A nanobody against an orphan protein from a Gammaproteobacteria bacterium

The target is an orphan protein from a Gammaproteobacteria bacterium, or possibly one domain of it.

Target sequence: MMSTLMIGLIPGELAAHQKKEAITRIIFNQRTSNIEIIHRFAIHDAEHASKKLFGTSFDILGNTFSQKHFADYVAKNFSLKNLSGDPLTISEVGFEIAGQYLWIYQETPLQADIKGFIIKNNALRDIWSDQVNLVNIERNKTVRSLIFKSSLDEQQLTF

Starting nanobody: QVQLQESGGGLVQAGGSLRLSCAASGSSGSFFAMGWYRQAPGKQRELVAVIKGQRIDYADSVKGRFTISRDNAKNTVYLQMDSLRPEDTAVYYCNAETRENPGEDYWGQGTQVTVSS

Computed backbone of the complex, before any changes:
């Protein structure tokens, strides 16, 4: 039940701080024959995490080196396997700042016979116990969601 | 709601150059990918060039002759076409994919490029 915290009367939170939350979308794109993976992190979370993980000189807004390093960390903490447990080969596409977010793009070739995923999505959950990573899987105009929180490491979804 | 408008097409002699522009409107500037496809008479629409994050991909037939670029502030993608050949004759379509609705493709109306011998 993902929406249990939605009643948290949002206006006050917008002014002071954000919840520790990240969103990853996994999209089946028939035109490109790829499964597209789009991670979104609040800039201030990426900044705080980068300084904690990599050093106080890291500056997500200030330079692309810091952005690239964080993107690599995200990629290292994300995996996608088929239901037989075979890892899918995920390619780096890019990253950018847009709005209040750092966006990180990956993709993997679309496989005609894939029946589900085994997913790991651990970025920031290694340093913050209250980090919540939402994963939305979009296939055939249907959205399925997984929530990674607490000590959950890997989750499976069958189509 | 997102609208793509191409411009810059026309008639040009072989060896010449054209620059296509595609302006996006009707949405925030949140495009994950922008690019160009083309369709010659009797053929399927094919990729010409695309910018996807930091990655740029070109069709083999245009590498070294065409250059794609993007102005994110204006939500505009450009295709500089140099050393044009008669086989480049086609309708050129702009394509975009947003970060907010990935997998939902947006297409322009197309602009005709005709390269005479």
């Amino acid at each position: 039940m993902m929406s249990t915290l939605m009643i948290g009367l949002i206006p006050g939170e917008l002014a002071a701080h954000q919840k520790k939350e990240a969103i990853t979308r996994i999209i089946f794109n028939q035109r490109t024959s790829n499964i597209e993976i789009i991670h979104r992190f609040a800039i201030h979370d990426a900044e705080h995490a980068s300084k904690k993980l990599f050093g106080t000189s890291f500056d997500i807004l200030g330079n692309t080196f810091s952005q690239k390093h964080f993107a690599d960390y995200v990629a290292k903490n994300f995996s996608l396997k088929n239901l037989s447990g075979d890892p899918l080969t995920i390619s780096e596409v890019g990253f950018e700042i847009a709005g209040q977010y750092l966006w990180i793009y990956q993709e993997t070739p679309l496989q005609a016979d894939i029946k589900g995923f085994i997913i790991k999505n651990n970025a920031l959950r290694d340093i913050w116990s209250d980090q919540v990573n939402l994963v939305n899987i979009e296939r055939n105009k249907t959205v399925r969601s997984l929530i990674f929180k607490s000590s959950l490491d890997e989750q499976q979804l069958t189509f | 709601q997102v609208q793509l408008q191409e411009s810059g097409g026309g008639l040009v002699q072989a060896g010449g150059s054209l620059r296509l522009s595609c302006a996006a409107s009707g949405s925030s500037g949140s495009f994950f990918a922008m690019g160009w496809y083309r369709q010659a008479p009797g053929k399927q629409r094919e990729l010409v060039a695309v910018i996807k994050g930091q990655r740029i991909d070109y069709a083999d037939s245009v590498k070294g002759r065409f250059t794609i670029s993007r102005d994110n502030a204006k939500n505009t993608v450009y295709l500089q076409m140099d050393s044009l050949r008669p086989e480049d004759t086609a309708v050129y379509y702009c394509n975009a994919e947003t970060r907010e609705n990935p997998g939902e493709d947006y297409w322009g109306q197309g602009t005709q490029v005709t390269v005479s011998s």

The site is mostly β-strand. On the target, it includes hydrophobic Ile27, Ile38, Val93, Trp103 and Tyr105, acidic Glu36, Glu96 and Glu107, and a loop bearing Arg31. Both chains are numbered sequentially, without an antibody numbering scheme, and all substitutions are in the binder. Every structure and binding effect here is computed, not measured.

Design 1. R55W/D105T replaces CDR2 Arg55, salt-bridged to target Glu107, and CDR3 Asp105, salt-bridged to target Arg31. Binding is predicted to suffer badly, and no reliable pose emerges. Neither new side chain is charged, so losing one or both ion pairs is the likely cause.

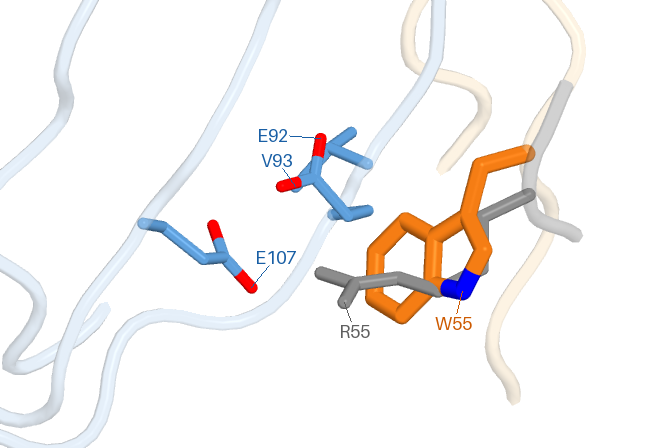
R55W near target Glu92, Val93 and Glu107, with the old side chain gray, the new one orange and target residues blue. Throughout, dashed lines are the polar contacts of just the one model drawn; a bond that most other predictions lack is treated as absent in the text.

Design 2. F31L/K52A/R99K changes CDR1 Phe31, which grazes target Glu96, and CDR2 Lys52, which meets target Val93 and Glu107. CDR3 Arg99 pairs with target Glu96 and lies against target Trp103 and Tyr105. Predicted affinity falls far below the starting design's, with no dependable placement. Alanine cannot form a salt bridge, and lysine lacks the flat guanidinium group that suits aromatic neighbors; either may matter.

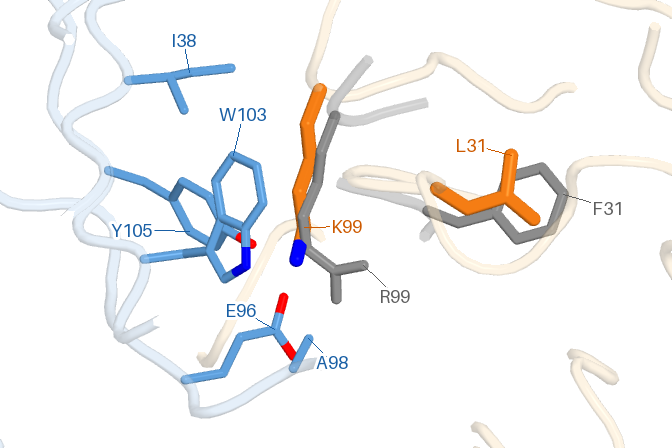
R99K and F31L laid onto the earlier pose, near target Glu96, Trp103 and Tyr105.

Design 3. G53H/P102L replaces CDR2 Gly53, only just touching target Val93 and Tyr105, and CDR3 Pro102, resting on target Arg25, Ile27 and Ile38. The model indicates a probable improvement, and both substitutions carry forward. His53 lies against target Glu96 and Tyr105, while Leu102 covers target Ile27, Glu36 and Ile38. Both plausibly bury more surface, though their contributions cannot be separated.

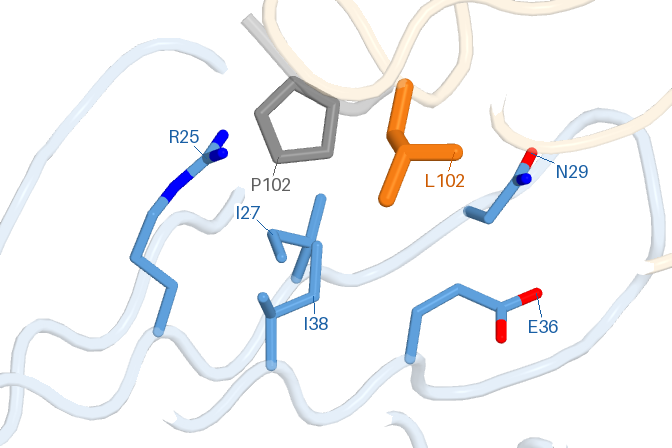
P102L near target Arg25, Ile27, Glu36 and Ile38.

Design 4. K52R/Q54H/G103F alters Lys52, now bridging target Glu36 and Glu107, and CDR2 Gln54, which hydrogen-bonds to the target backbone at Val93 and Phe95. CDR3 Gly103 brushes target Asn29 and Arg31. Predicted recognition is much poorer, and the binder finds no convincing pose. The charge at 52 is kept, so altered hydrogen-bond geometry or added bulk may be responsible.

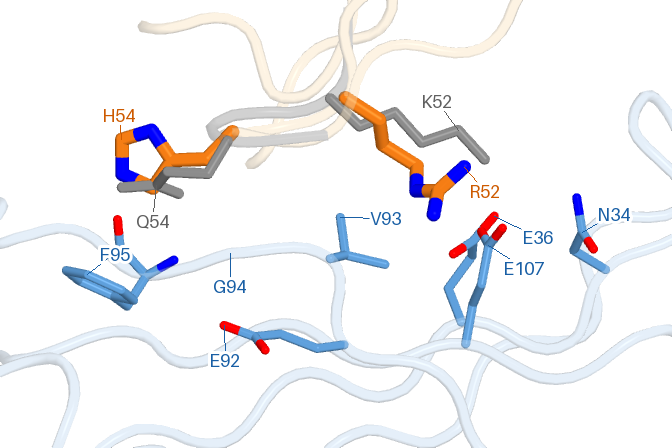
K52R and Q54H laid onto the earlier pose, near target Glu36, Val93, Phe95 and Glu107.

Design 5. R55K/R99H replaces Arg55, which contacts target Val93 and Glu107, and Arg99, which spans target Ile38, Glu96, Trp103 and Tyr105. The pair sharply hurts modelled binding and leaves the pose unresolved. Lysine offers fewer hydrogen-bond donors, while histidine is shorter and mostly neutral, so at least one position may need arginine's particular reach and shape.

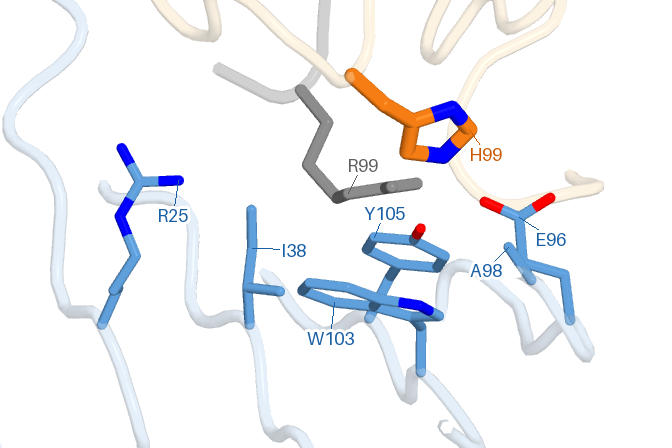
R99H laid onto the earlier pose, near target Glu96, Trp103 and Tyr105.

Design 6. S30Y/E97I/L102V changes CDR1 Ser30, at the fringe of target Glu96; CDR3 Glu97, bonded to target Asn29 and Arg31; and Leu102, on target Ile27, Glu36 and Ile38. Computed affinity is far below the best design so far. The binder shifts: Val102 moves to target Glu138 and Val143, Ile97 only skims target Ile27 and Asn29, and Tyr30 finds no lasting partner. Shortening 102 while removing polar bonds at 97 may leave CDR3 poorly anchored.

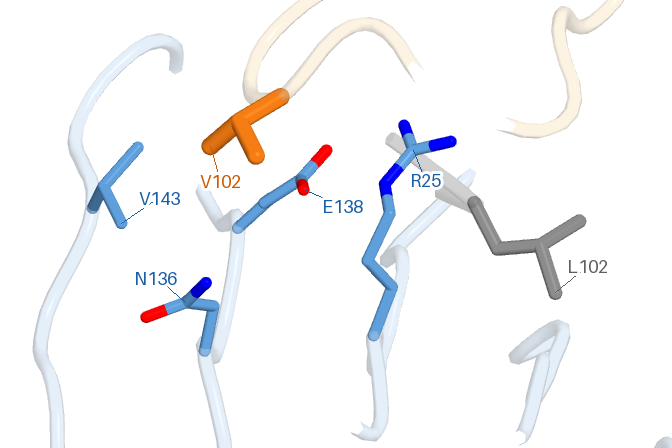
L102V, with the old binder laid onto the new pose, near target Glu138 and Val143.

Design 7. F31I/F32Y/H53V changes Phe31, now without a steady contact; CDR1 Phe32, against target Glu36 and Tyr105; and His53, against target Glu96 and Tyr105. The prediction is a probable gain, and all three are kept. Tyr32 adds a hydrogen bond to target Glu36 and reaches target Val93. Val53 sits on target Val93, Gly94 and Tyr105, while Ile31 makes no steady contact. A hydroxyl beside the acid and a compact hydrophobe on the strand both plausibly help.

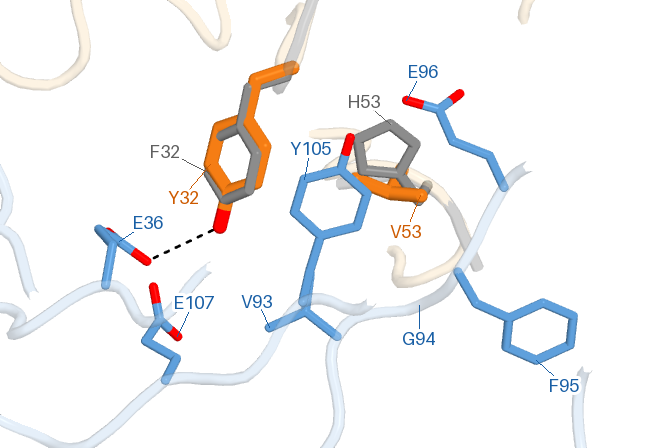
H53V and F32Y near target Glu36, Val93, Gly94 and Tyr105.

Design 8. S28T/E97R replaces CDR1 Ser28, which has no stable target contact, and Glu97, the partner of target Asn29 and Arg31. Recognition is predicted to be poorer. Thr28 also lacks a partner, while Arg97 touches target Thr32 and pairs with target Glu36. Binder Lys52 loses its bridge to that glutamate, and binder Asn95 its bond to target Arg31. The new ion pair may not repay these losses in this setting.

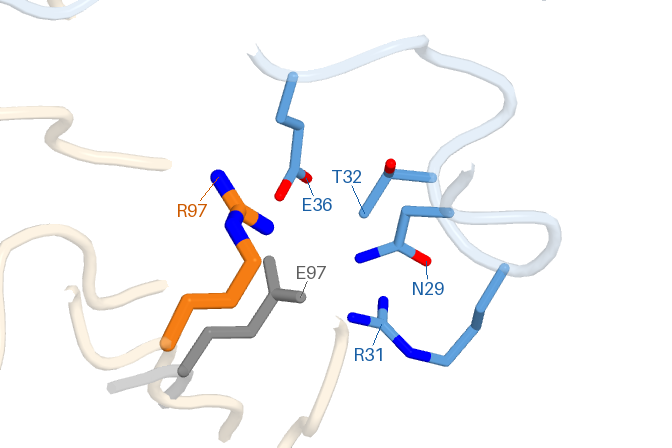
E97R near target Asn29, Arg31, Thr32 and Glu36.

Design 9. Q54I/N95Q replaces Gln54, which lies along target Gly94 and bonds to the target backbone at Phe95, and framework Asn95, hydrogen-bonded to target Arg31. The substitutions hurt predicted binding. Ile54 touches only target Gly94, and Gln95 meets target Arg31 without the hydrogen bond. Isoleucine's side chain cannot bond to an exposed backbone, and glutamine may be too long at 95.

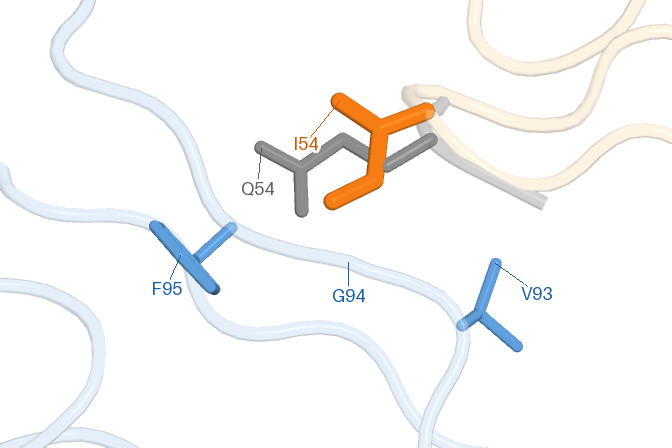
Q54I near target Val93, Gly94 and Phe95.

Design 10. K52G/V53G/E100V removes Lys52's bridges to target Glu36 and Glu107 and Val53's side chain from target Val93, Gly94 and Tyr105. CDR3 Glu100 makes only slight contact with target Arg25. Predicted affinity drops steeply, without a trustworthy pose. The starting design has a defined pose with Gly53, which points more toward the lost lysine or a loop loosened by adjacent glycines.

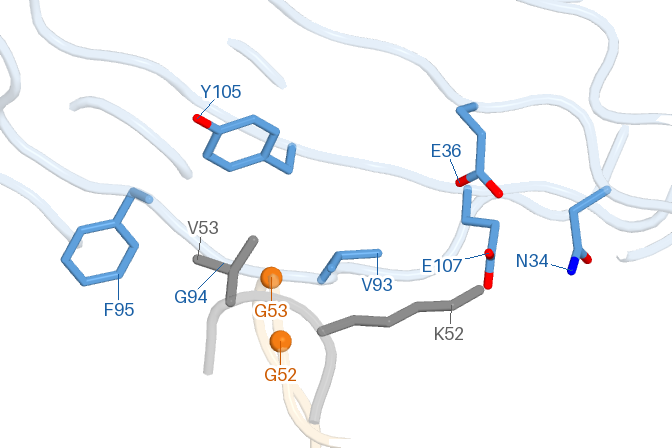
V53G and K52G laid onto the earlier pose, near target Glu36, Val93, Tyr105 and Glu107.

Design 11. Q54L/R55E/D105E changes Gln54 on target Gly94 and Phe95, Arg55 on target Val93 and Glu107, and Asp105 on target Arg31. Severe impairment is probable, and the model cannot settle on a placement. Glu55 would put an acid opposite target Glu107, and Leu54 has no side-chain hydrogen-bonding group. These liabilities obscure any effect of lengthening the acid at 105.

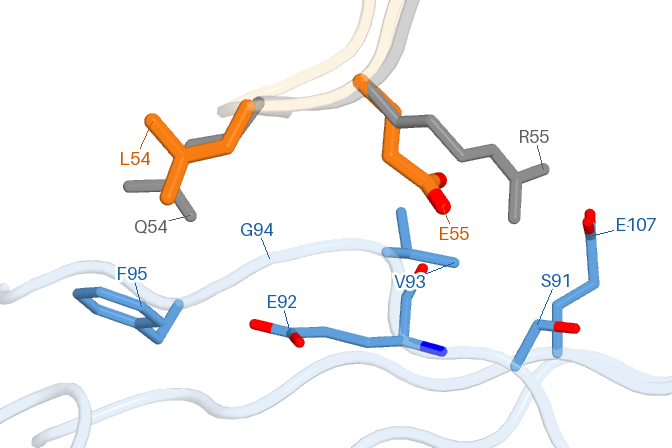
R55E and Q54L laid onto the earlier pose, near target Val93, Phe95 and Glu107.

Design 12. Q54E/R99L/G103Y replaces Gln54 at the target's Phe95 backbone, Arg99 between target Glu96 and the aromatic rings, and Gly103, which grazes target Asn29. Modelled recognition is far poorer, with no credible pose. Glutamate lacks glutamine's amide donor and leucine lacks arginine's charge, so the design probably gives up polar anchors while making an already acidic interface more negative.

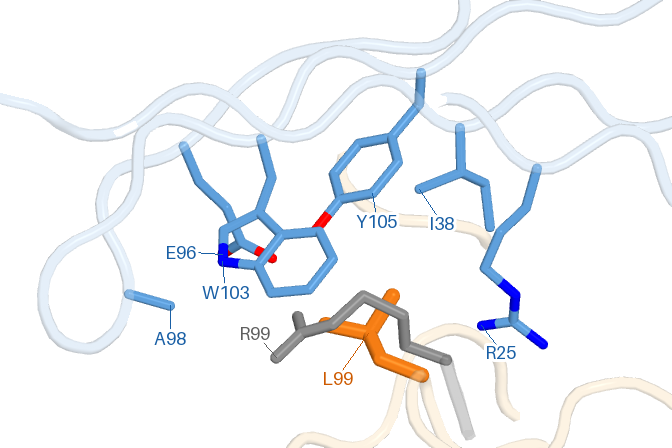
R99L near target Ile38, Glu96, Trp103 and Tyr105.

Design 13. K52Y/Q54F/N95W puts aromatic rings in place of Lys52, paired with target Glu36 and Glu107; Gln54, bonded to target Phe95; and Asn95, bonded to target Arg31. Predicted binding is greatly weakened, and the placement is uncertain. The rings probably cannot reproduce those polar bonds and may crowd the interface.

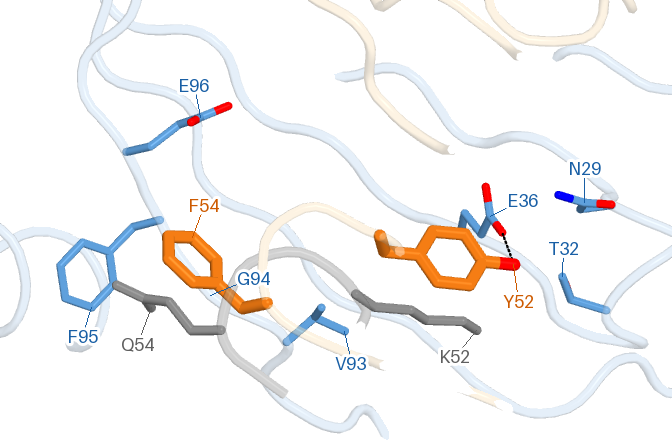
Q54F and K52Y near target Glu36, Val93, Gly94 and Phe95.

Design 14. R55Y/R99I/E100H changes Arg55 and Arg99, salt-bridged to target Glu107 and Glu96 respectively, and Glu100, at the edge of target Arg25. Expected affinity is much diminished. Tyr55 still touches target Val93, Ile99 keeps its backbone bond to target Arg25 and its contact with target Trp103 and Tyr105, and His100 remains peripheral. Both salt bridges are gone, however, suggesting that packing alone cannot replace the arginines.

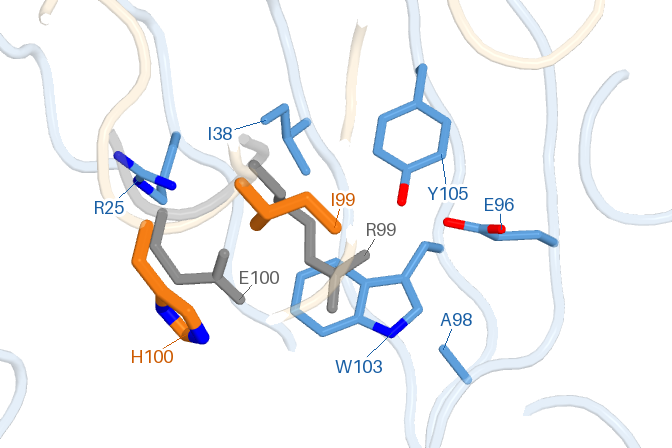
R99I and E100H near target Arg25, Glu96, Trp103 and Tyr105.

Design 15. Y32K/R99S replaces Tyr32, on target Glu36, Val93 and Tyr105, and Arg99, with its broad contact around target Glu96 and Trp103. A large impairment is predicted. Lys32 pairs with target Glu36 and still touches target Tyr105, but binder Lys52 loses its bridge to that acid. Ser99 retains only target Tyr105. Trading one lysine's bridge for another's seems unable to offset the lost contacts.

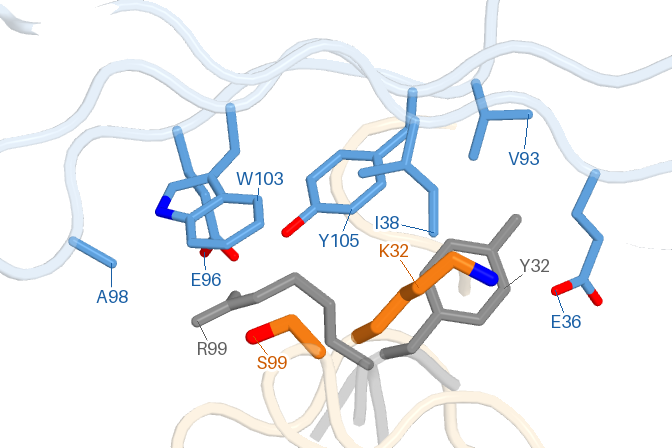
R99S and Y32K near target Glu36, Glu96, Trp103 and Tyr105.

Design 16. E97R/T98M/G103D changes three CDR3 residues: Glu97, bonded to target Asn29 and Arg31; Thr98, without a steady contact; and Gly103, brushing target Asn29. Predicted recognition is better, and all three carry forward. Arg97 pairs with target Glu36 despite sitting near the like-charged target Arg31, and Leu102 gains a backbone hydrogen bond to target Asn29. Met98 and Asp103 touch little or nothing, while binder Tyr32, Lys52 and Asn95 each lose a polar bond. The contacts do not fully explain why this outcome differs from design 8, which also has E97R; the accompanying substitutions may adjust the loop's shape or charge balance.

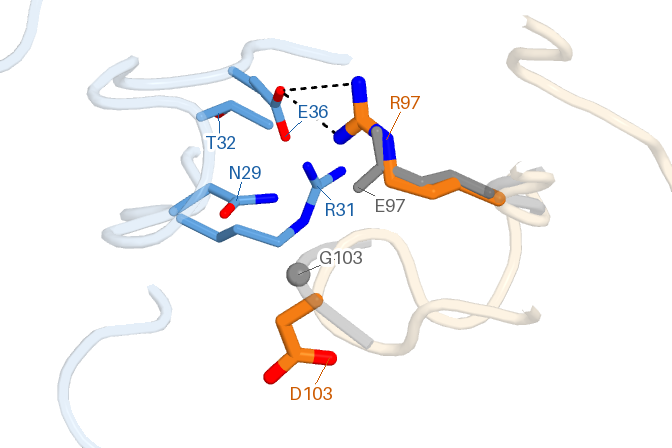
E97R and G103D near target Asn29, Arg31, Thr32 and Glu36.

Design 17. Q54V/R97K/L102D replaces Gln54 on target Gly94 and Phe95, Arg97 on target Glu36, and Leu102 on target Ile27, Glu36 and Ile38. Modelled binding is badly hurt, and no firm pose results. Asp102 would place a negative charge against two isoleucines and a glutamate, while Val54 loses the amide. The effect of Lys97 cannot be separated from these.

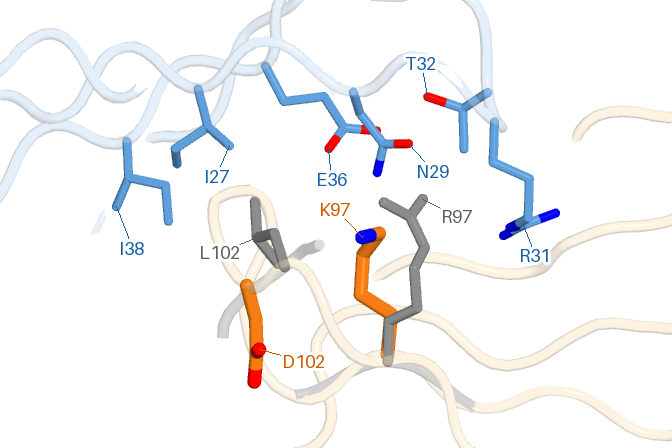
L102D and R97K laid onto the earlier pose, near target Ile27, Glu36 and Ile38.

Design 16 is the best overall. It carries F31I/F32Y/G53V/E97R/T98M/P102L/G103D and is predicted to bind far better than the starting nanobody, with a confidently modelled interface.

Final sequence: QVQLQESGGGLVQAGGSLRLSCAASGSSGSIYAMGWYRQAPGKQRELVAVIKVQRIDYADSVKGRFTISRDNAKNTVYLQMDSLRPEDTAVYYCNARMRENLDEDYWGQGTQVTVSS

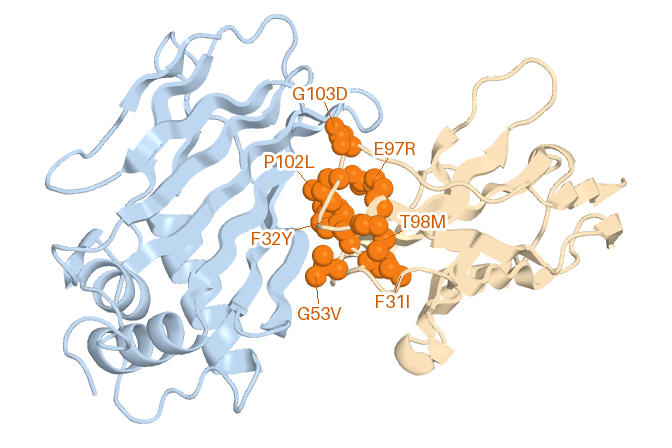
The final complex, with the target pale blue, the binder pale orange and side chains that differ from the start as orange spheres.

The predictions favor a binder that meets this target's acids with basic side chains and its exposed strand with hydrogen bonds. Binder Arg99 pairs with target Glu96 while covering target Trp103 and Tyr105, binder Lys52 and Arg55 engage target Glu107, and binder Gln54 bonds to the target backbone at Phe95. Every design that replaces one of these four is predicted to be worse, although each also contains other substitutions. At target Arg31, the favored design keeps binder Asp105, with framework Tyr37 and Trp107 alongside.

Around these anchors, the predictions favor moderate hydrophobic contact: an aromatic at binder 32 and valine at 53 over target Val93 and Tyr105, and leucine at 102 over target Ile27 and Ile38. Binder Arg97 can engage target Glu36, but is favored only in the design that also has Met98 and Asp103. The changes to avoid, on these predictions, are acids at binder 54, 55 or 102, hydrophobic or aromatic replacements for the polar anchors, and even like-charge swaps at 52, 55 and 99.